The surface this binder covers on its target, an HxlR family transcriptional regulator from Cyanophyceae, is largely helical and hydrophobic. Leucines, a valine and a pair of aromatic side chains run along it, with polar and charged residues at the edges. The binder is an 88-residue minibinder with three helices.

Target sequence: MAALYVLSHGTKRYGELHREIGGISQRMLTRTLRDLERNGLVDRKVYPVVPPMVEYSLTPLGQTLSQVLSSLCEWATVNFPDVEASRNQYDSAEH

Starting binder: DEEIKKEVKEKKKELKKEMSELIKLLKENGNEKGAKQLKSQYSELMSKLKELVKEAKDKEKALKIVADIFEFVISIVKKVKKKVEASN

Here is the predicted structure of the unmutated complex.
């Protein structure tokens, strides 16, 4: 579910997802994105450039789900600040 | 098809149980605001998941997503319940 949370902030490239999720192997991230695409939550777009560029974004279905899950995670954080909601803390790009 | 419907039904029952227990615990600890917010969040989640399945082109895929969401939310609710119980 961390990938849905990161993608709620916009279209991301593979490398951006890997950095922002943190603590996830490339093998696991690839599997996760494949499962999300297969389940209709994530769109994958390949641009025919050199080197090839691949972008990931939420489908309308994925956006709706992400909003509900984010609201629940926010509730948990507000009411119990030391509860580990599905927030990516390995985001070195923001720090 | 029938396996995923059964899984979704079982996870929905588990989520309802865990939500009810946490809401009760929050009220007993005097956190009426948190209990009301959680109840509202649960109701919104159920409404959106029902809409997801209703509008889905592939019902089996939609039900698999619903089951995964139930499992995720159950995990969060159990973590919060443990924190509330530990603070007693």
């Amino acid at each position: 579910m961390a990938a849905l949370y990161v993608l709620s902030h916009g279209t991301k490239r593979y490398g951006e997802l890997h950095r922002e999720i943190g603590g996830i192997s490339q093998r696991m991230l690839t599997r996760t994105l494949r499962d999300l695409e297969r389940n209709g939550l994530v769109d994958r777009k390949v641009y025919p450039v050199v080197p090839p560029m691949v972008e990931y974004s939420l489908t309308p279905l994925g956006q709706t789900l992400s909003q509900v899950l984010s609201s629940l995670c926010e509730w948990a954080t507000v009411n119990f600040p030391d509860v580990e909601a599905s927030r990516n803390q390995y985001d070195s790009a923001e720090h | 098809d029938e396996e995923i419907k059964k899984e979704v039904k079982e996870k929905k029952k588990e989520l309802k149980k865990e939500m009810s227990e946490l809401i009760k615990l929050l009220k007993e600890n005097g956190n009426e605001k948190g209990a009301k917010q959680l109840k509202s969040q649960y109701s919104e989640l159920m409404s959106k998941l029902k809409e997801l399945v209703k509008e889905a082109k592939d019902k089996e895929k939609a039900l698999k997503i619903v089951a995964d969401i139930f499992e995720f939310v159950i995990s969060i609710v159990k973590k919060v319940k443990k924190k509330v119980e530990a603070s007693n």

All the structures and binding outcomes here come from computation, and none from measurement. Each step makes one or more substitutions in the binder and compares the result with the reference, meaning the best design so far.

## Step 1: Position 41

What is the predicted outcome of Gln41 to Leu? An improvement, so this variant becomes the reference.

On the binder's second helix, Gln41 lies against target Ser71 and Leu72. Leucine keeps both neighbors and also reaches target Trp75. A nonpolar side chain probably suits this greasy patch better than an amide does.

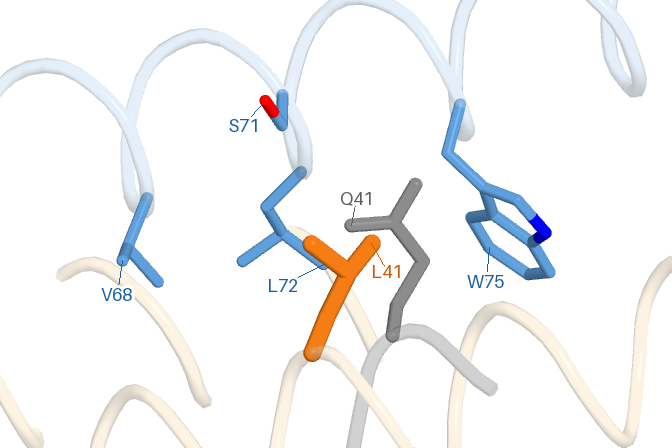
Gln41 to Leu near target Val68, Ser71, Leu72 and Trp75, with the old side chain gray, the new one orange and target residues blue. The close-ups each come from a single predicted structure, whose polar contacts are dashed; some don't hold up in repeat predictions, and the text doesn't count them.

## Step 2: Positions 26 and 61

What is the verdict on Leu26 to Asn with Lys61 to Met? Detrimental in the model, and both are dropped.

Asn26, on the first helix, still meets target Trp75 but offers the ring a polar group. Met61, on the third, touches target Asp35 and Asn39 but cannot make the lysine's salt bridge to Asp35. Either change could be responsible.

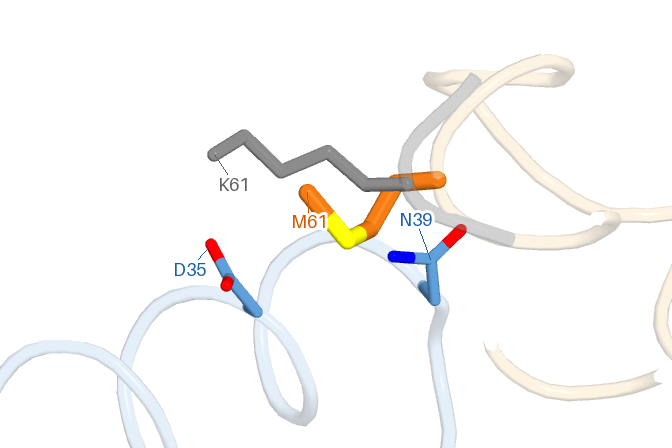
Lys61 to Met beside target Asp35 and Asn39.

## Step 3: Positions 44 and 51

Is Glu44 to Gln with Glu51 to Trp an upgrade or a downgrade? Neither: the prediction is a sideways move, and the reference stays.

These second-helix positions keep their respective partners, target Val68 and Leu61. Even the large tryptophan ring finds no additional neighbor.

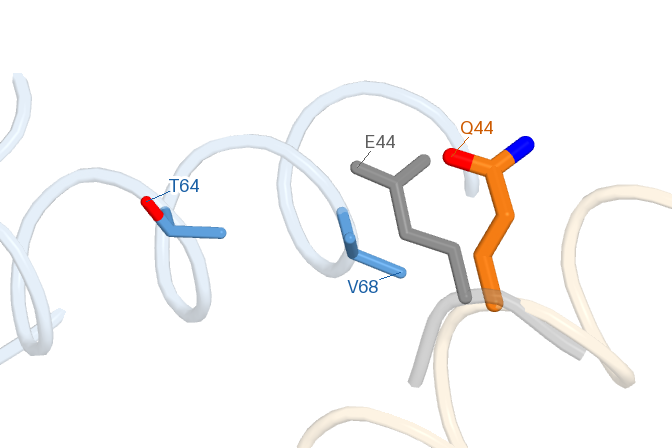
Glu44 to Gln near target Thr64 and Val68.

## Step 4: Positions 1 and 48

How does the variant with Asp1 to Ser and Lys48 to Glu bind? It is predicted to bind more tightly than the reference, and replaces it.

Lys48, on the second helix, only rests against target Thr64. Glutamate hydrogen bonds to that threonine and also contacts target Leu65. This is a plausible source of the gain, since the binder's first residue has no lasting target contact, but the two substitutions are not tested separately.

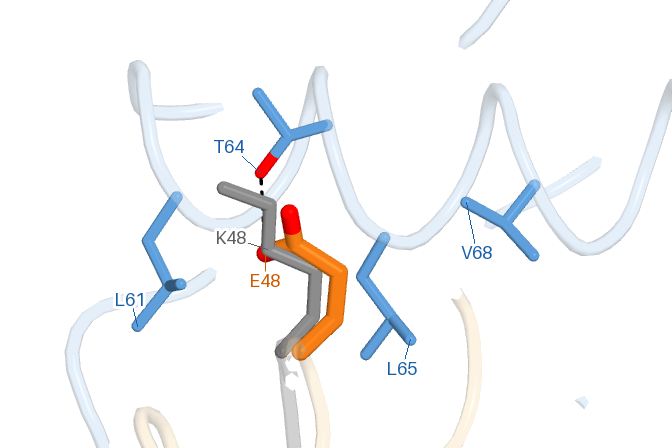
Lys48 to Glu among target Leu61, Thr64, Leu65 and Val68.

## Step 5: Position 34

Is the Gly34 to Asn variant a stronger binder? No, it is computed to be equivalent, and the reference is unchanged.

Gly34, early in the second helix, hydrogen bonds to target Trp75 through its backbone. Asparagine nestles against target Trp75 and Asn79 and hydrogen bonds to both. Binder Gln37 also gains a bond to Trp75, while binder Leu22 loses touch with it. A busier interface is not automatically a better one.

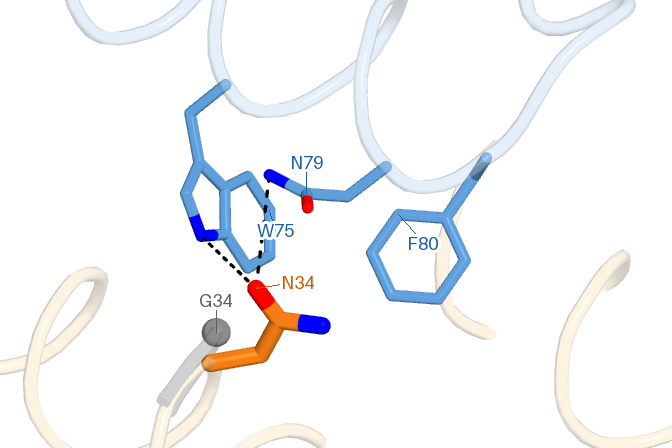
Gly34 to Asn beside target Trp75, Asn79 and Phe80.

## Step 6: Positions 16 and 34

What is the expected outcome of Lys16 to Leu together with Gly34 to Asn? An improvement, and both are carried forward.

Asn34 makes the same contacts as before, and binder Lys83 gains a salt bridge to target Asp82. Because Asn34 alone is neutral, the difference points to Leu16, alone or in combination. Position 16, on the first helix, has no persistent target contact, so any effect is presumably indirect.

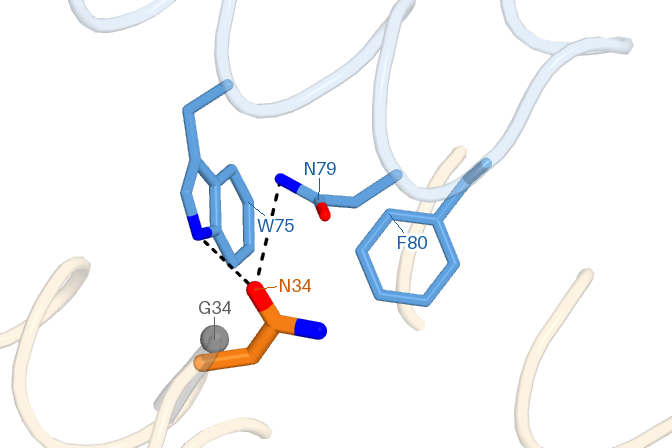
Gly34 to Asn in this variant, with target Trp75, Asn79 and Phe80.

## Step 7: Positions 44 and 49

What is the verdict on Glu44 to Gln with Leu49 to Ala? Detrimental by prediction, so neither is kept.

Gln44 stays against target Val68, but shortening Leu49 on the second helix removes its contact with target Leu65. That lost hydrophobic packing is the likelier cause, as Gln44 also appears in the neutral pair of step 3.

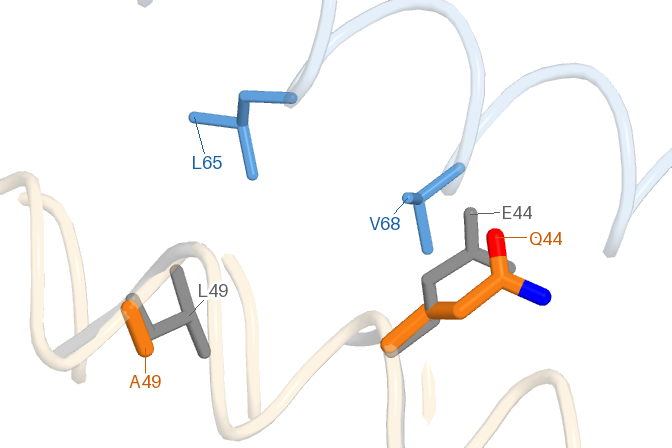
Glu44 to Gln and Leu49 to Ala near target Leu65 and Val68.

## Step 8: Position 4

Is Ile4 to Val an upgrade or a downgrade? Neither, according to the model, and Ile4 remains.

This substitution trims one carbon near the start of the first helix, where neither side chain engages the target.

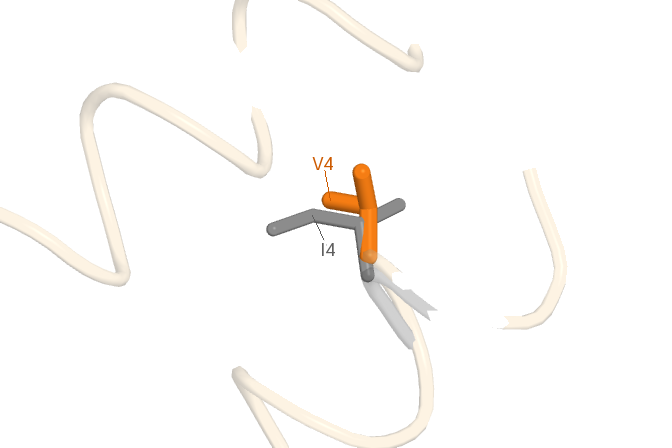
Ile4 to Val, with no target residue close enough to draw.

## Step 9: Positions 19, 53, 67 and 73

How does the variant with Met19 to Ala, Val53 to Leu, Ala67 to Ile and Val73 to Ala compare? Its predicted binding is tighter, and it becomes the reference.

Positions 19, 53 and 67, one on each helix, make no regular contact with the target. On the third helix, Val73 presses against target Leu72, which alanine only grazes. Meanwhile binder Ile76 gains contact with that leucine, and binder Asn34 with target Phe80. The helices may settle differently against the surface, but no single substitution can take the credit.

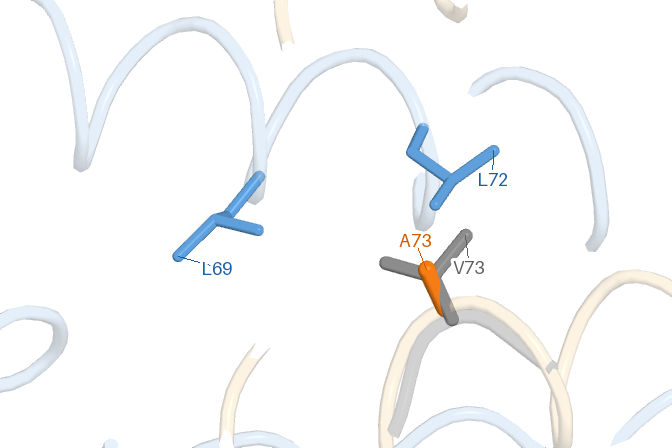
Val73 to Ala beside target Leu69 and Leu72.

## Step 10: Positions 48 and 72

Does Glu48 to Lys with Phe72 to Trp make a stronger binder? No, it is predicted to be much weaker, and is discarded.

Lys48 gives up the hydrogen bond to target Thr64 and the contact with target Leu65. On the third helix, Phe72 sits among target Met1, Cys73, Ser86 and Arg87. Tryptophan adds target Leu69 and Leu72 but leaves Ser86, perhaps because the larger ring must sit differently. Both substitutions could contribute.

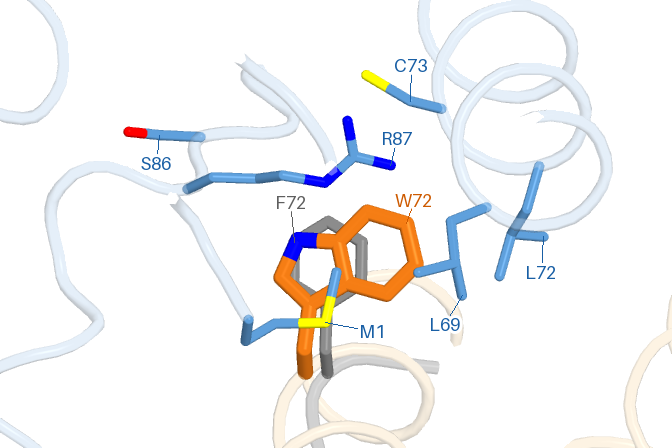
Phe72 to Trp among target Met1, Leu69, Leu72, Cys73, Ser86 and Arg87.

## Step 11: Position 83

What is the computed outcome of Lys83 to Arg? No meaningful shift, so lysine stays.

Near the end of the third helix, arginine preserves the salt bridge to target Asp82 and touches target Val83. Either positive side chain seems to serve. Binder Asn34 loses its hydrogen bond to target Asn79 here, which suggests that this bond's disappearance explains little by itself.

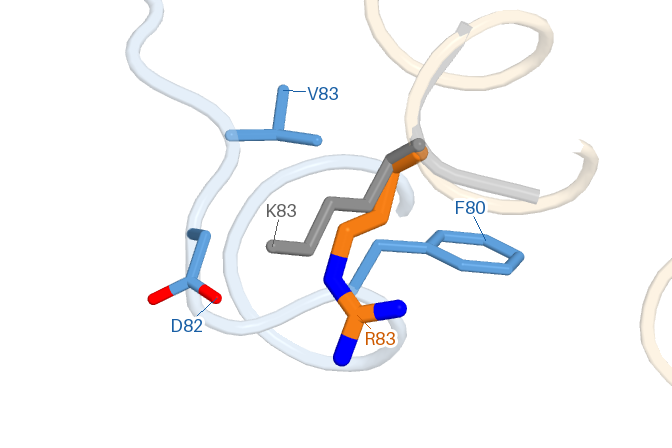
Lys83 to Arg near target Phe80, Asp82 and Val83.

## Step 12: Positions 37, 48, 69 and 72

What is the verdict on Gln37 to Lys, Glu48 to Lys, Ile69 to Val and Phe72 to Trp? Detrimental in the prediction, and none is retained.

Lys37 lacks the glutamine's hydrogen bond to target Trp75, and Lys48 again lacks the one to target Thr64. On the third helix, Val69 keeps target Met1 but falls short of target Leu65 and Leu69. Trp72 reaches target Leu69 and Leu72 while leaving Ser86 and Arg87. The contacts do not explain why the setback is smaller than in step 10.

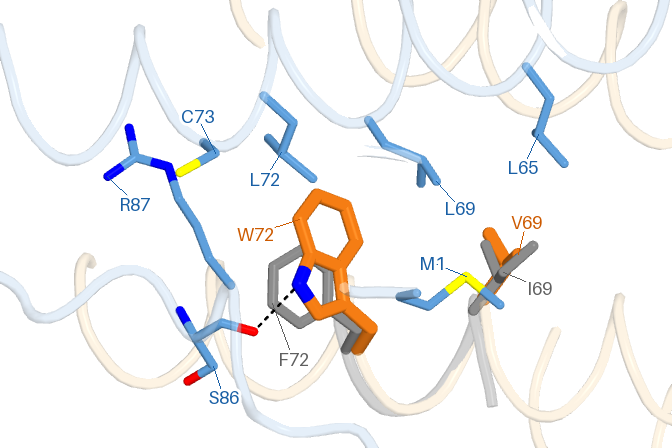
Phe72 to Trp and Ile69 to Val near target Met1, Leu65, Leu69, Leu72 and Cys73.

## Step 13: Positions 44, 48, 52 and 75

Do Glu44 to Lys, Glu48 to Arg, Leu52 to Phe and Ser75 to Asp make an upgrade or a downgrade? A predicted downgrade, so the reference holds.

Lys44 still meets target Val68, and position 75 makes no stable target contact. Arg48 stays close to target Thr64 without the hydrogen bond. Phe52, late in the second helix, keeps target Leu41 but trades target Leu61 for Asn39, a poorer match for a nonpolar ring. Binder Lys61 also loses its salt bridge to target Asp35, leaving several possible causes.

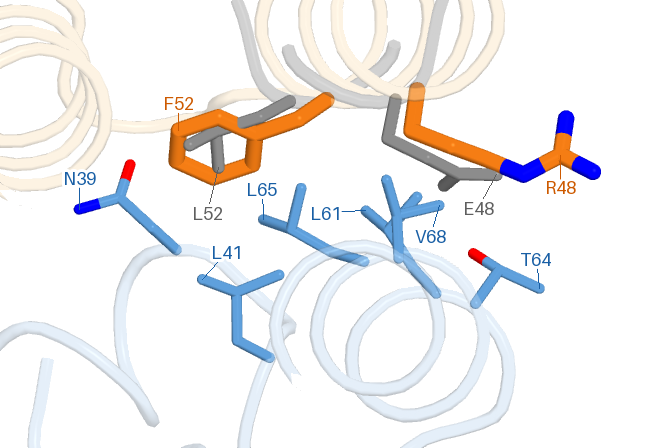
Glu48 to Arg and Leu52 to Phe near target Asn39, Leu41, Leu61, Thr64 and Leu65.

## Step 14: Position 41

How does the Leu41 to Phe variant bind? More weakly than the reference in the model, so leucine is kept.

Phenylalanine has the same neighbors, target Ser71, Leu72 and Trp75, so these contacts alone do not explain the loss. Together with step 1, the result suggests a site that wants a hydrophobic side chain but accommodates leucine better than a bulky, flat ring.

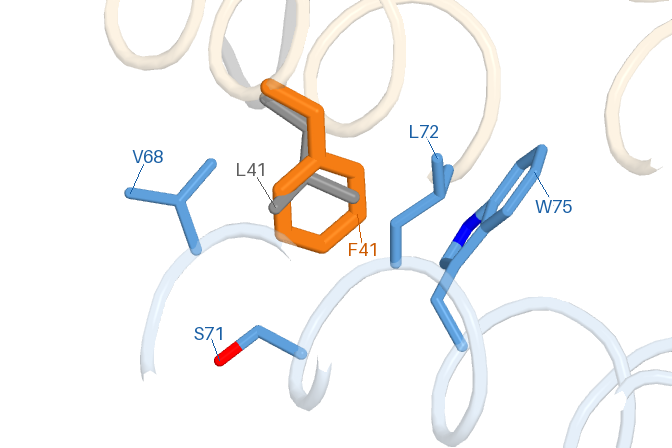
Leu41 to Phe beside target Val68, Ser71, Leu72 and Trp75.

## Step 15: Positions 57 and 72

Does Lys57 to Tyr with Phe72 to Met give a stronger binder? No, a weaker one is predicted, and both are set aside.

In the loop before the third helix, Lys57 only brushes target Arg38 and Asn39, whereas tyrosine leans on Arg38. Met72 retains target Arg87 but loses Met1, Cys73 and Ser86. A slender chain probably fills this space less well than the phenyl ring.

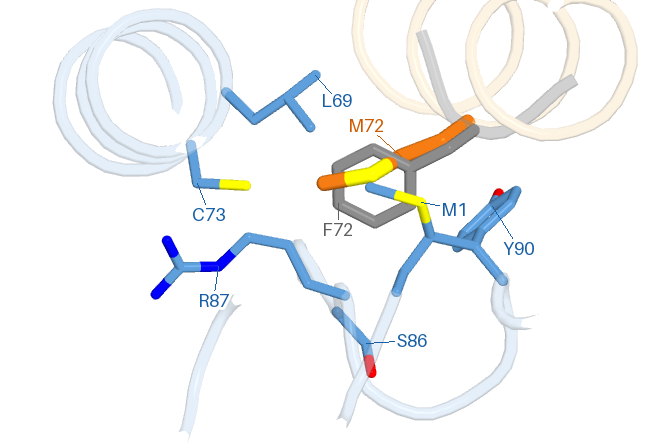
Phe72 to Met near target Met1, Cys73, Ser86 and Arg87.

## Step 16: Positions 44 and 80

What is the modelled outcome of Glu44 to Asn with Val80 to Leu? A large reduction, and neither goes forward.

Asn44 keeps target Val68, and Leu80, on the third helix, keeps target Trp75, Ala76, Phe80 and Val83. Elsewhere, binder Asn34 loses contact with target Phe80, and binder Phe72 with target Met1. The longer leucine may wedge the surfaces apart, although Asn44 cannot be ruled out.

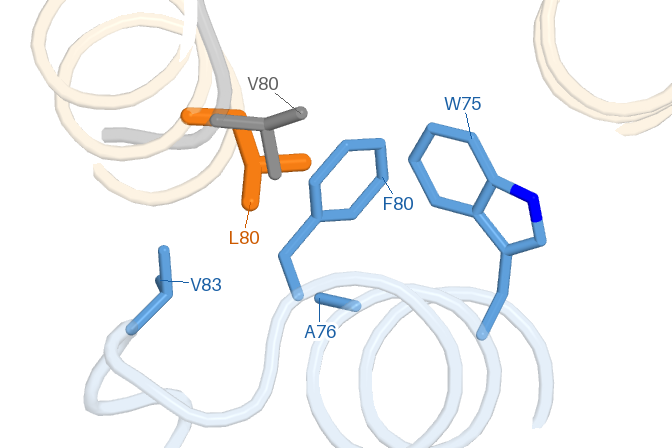
Val80 to Leu among target Trp75, Ala76, Phe80 and Val83.

## Step 17: Positions 58 and 73

What is the verdict on Asp58 to Met with Ala73 to Leu? Strongly detrimental by prediction, and both are discarded.

From its loop, Asp58 forms a salt bridge with target Arg38 and a backbone hydrogen bond to target Asn39. Methionine keeps neither. Leu73 makes fuller contact with target Leu72, yet binder Asn34 and Glu48 lose their hydrogen bonds to target Trp75 and Thr64. A missing anchor, added bulk or both may shift the binder.

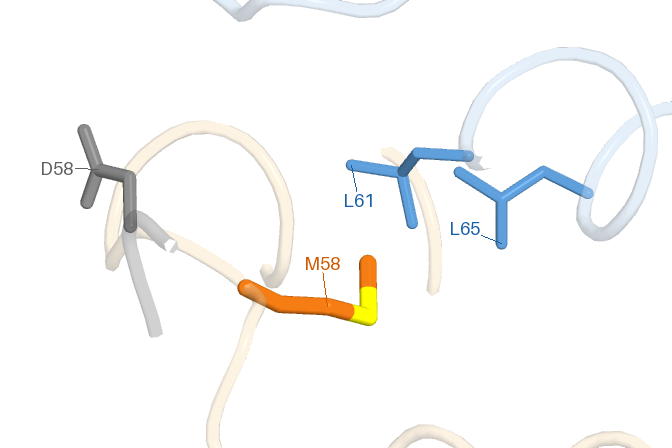
Asp58 to Met, with the old binder laid onto the new pose and target Leu61 and Leu65 drawn.

## Step 18: Positions 69 and 73

Is Ile69 to Asp with Ala73 to Ser an upgrade or a downgrade? A computed downgrade, leaving the reference in place.

Asp69 holds on to target Met1 but loses target Leu65 and Leu69, while Ser73 only skims target Leu69 and Leu72. Bringing a charge and a hydroxyl to this leucine-rich surface probably costs hydrophobic packing and offers neither group a polar partner.

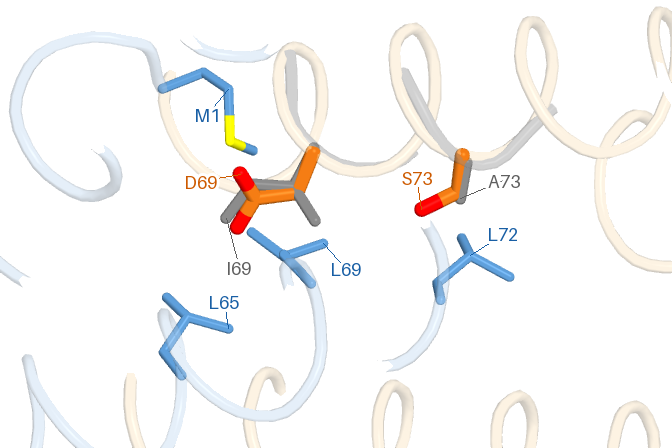
Ile69 to Asp and Ala73 to Ser near target Met1, Leu65, Leu69 and Leu72.

## Step 19: Positions 61 and 62

How does the variant with Lys61 to Val and Ala62 to Met bind? It is expected to bind more weakly than the reference, and is not kept.

Valine removes a positive charge close to target Arg31, but also the salt bridge to target Asp35. Met62 makes firmer contact with target Asn39 than alanine does. As in step 2, the lost bridge is a plausible cause, though a second substitution again accompanies it.

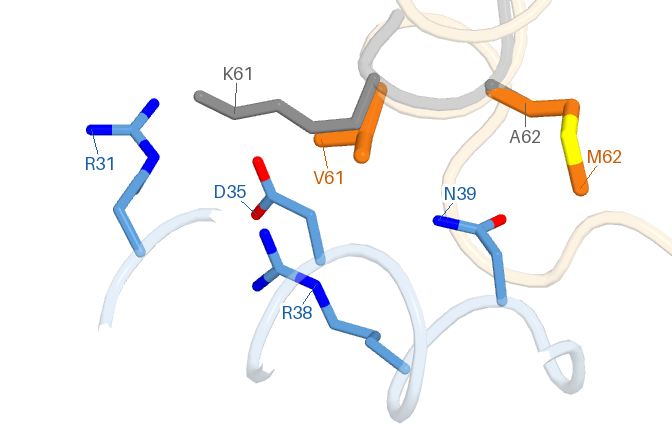
Lys61 to Val and Ala62 to Met near target Arg31, Asp35, Arg38 and Asn39.

## What this target wants

The best design is the one from step 9. It carries Asp1 to Ser, Lys16 to Leu, Met19 to Ala, Gly34 to Asn, Leu41 in place of glutamine, Lys48 to Glu, Val53 to Leu, Ala67 to Ile and Val73 to Ala. It is predicted to bind far better than the starting design, with a confidently modelled interface.

Final binder: SEEIKKEVKEKKKELLKEASELIKLLKENGNEKNAKQLKSLYSELMSELKELLKEAKDKEKALKIVIDIFEFAISIVKKVKKKVEASN

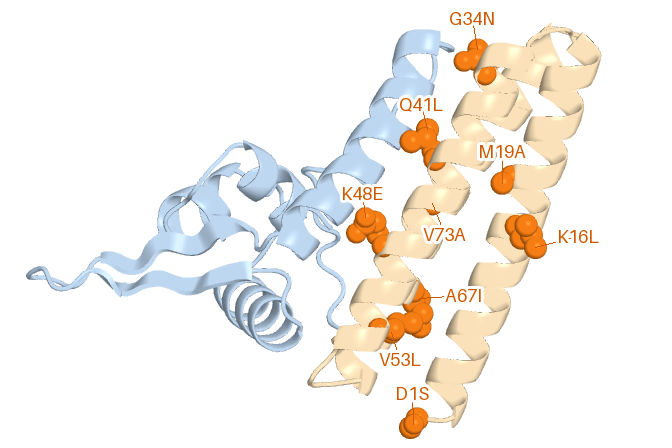
The whole final complex, with the target pale blue, the binder pale orange and side chains that differ from the start as orange spheres.

The predictions favor hydrophobic side chains of the appropriate size along the binder's second and third helices. The clearest case is binder Leu41, facing target Leu72 and Trp75, which outperforms both glutamine and phenylalanine. Evidence from combined substitutions also favors keeping binder Leu49, Leu52 and Ile69 against the target's leucines, Phe72 beside target Met1 and Cys73, and a compact Val80 by target Trp75 and Phe80. Alanine at binder position 73 is part of the best design.

Around this core, the predictions favor polar groups with specific partners: binder Glu48 with target Thr64, Asp58 with target Arg38, Lys61 with target Asp35, and lysine or arginine at 83 with target Asp82. Binder Asn34 and Gln37 hydrogen bond to target Trp75, though Asn34 brings no gain alone.

The changes to avoid, on these predictions, are extra bulk at binder positions 41, 73 and 80, swapping out Phe72, a positive charge at 48, polar groups at 69 and 73, and removing the salt bridges at 58 and 61. Most are tested only in combination, so they are leads rather than rules.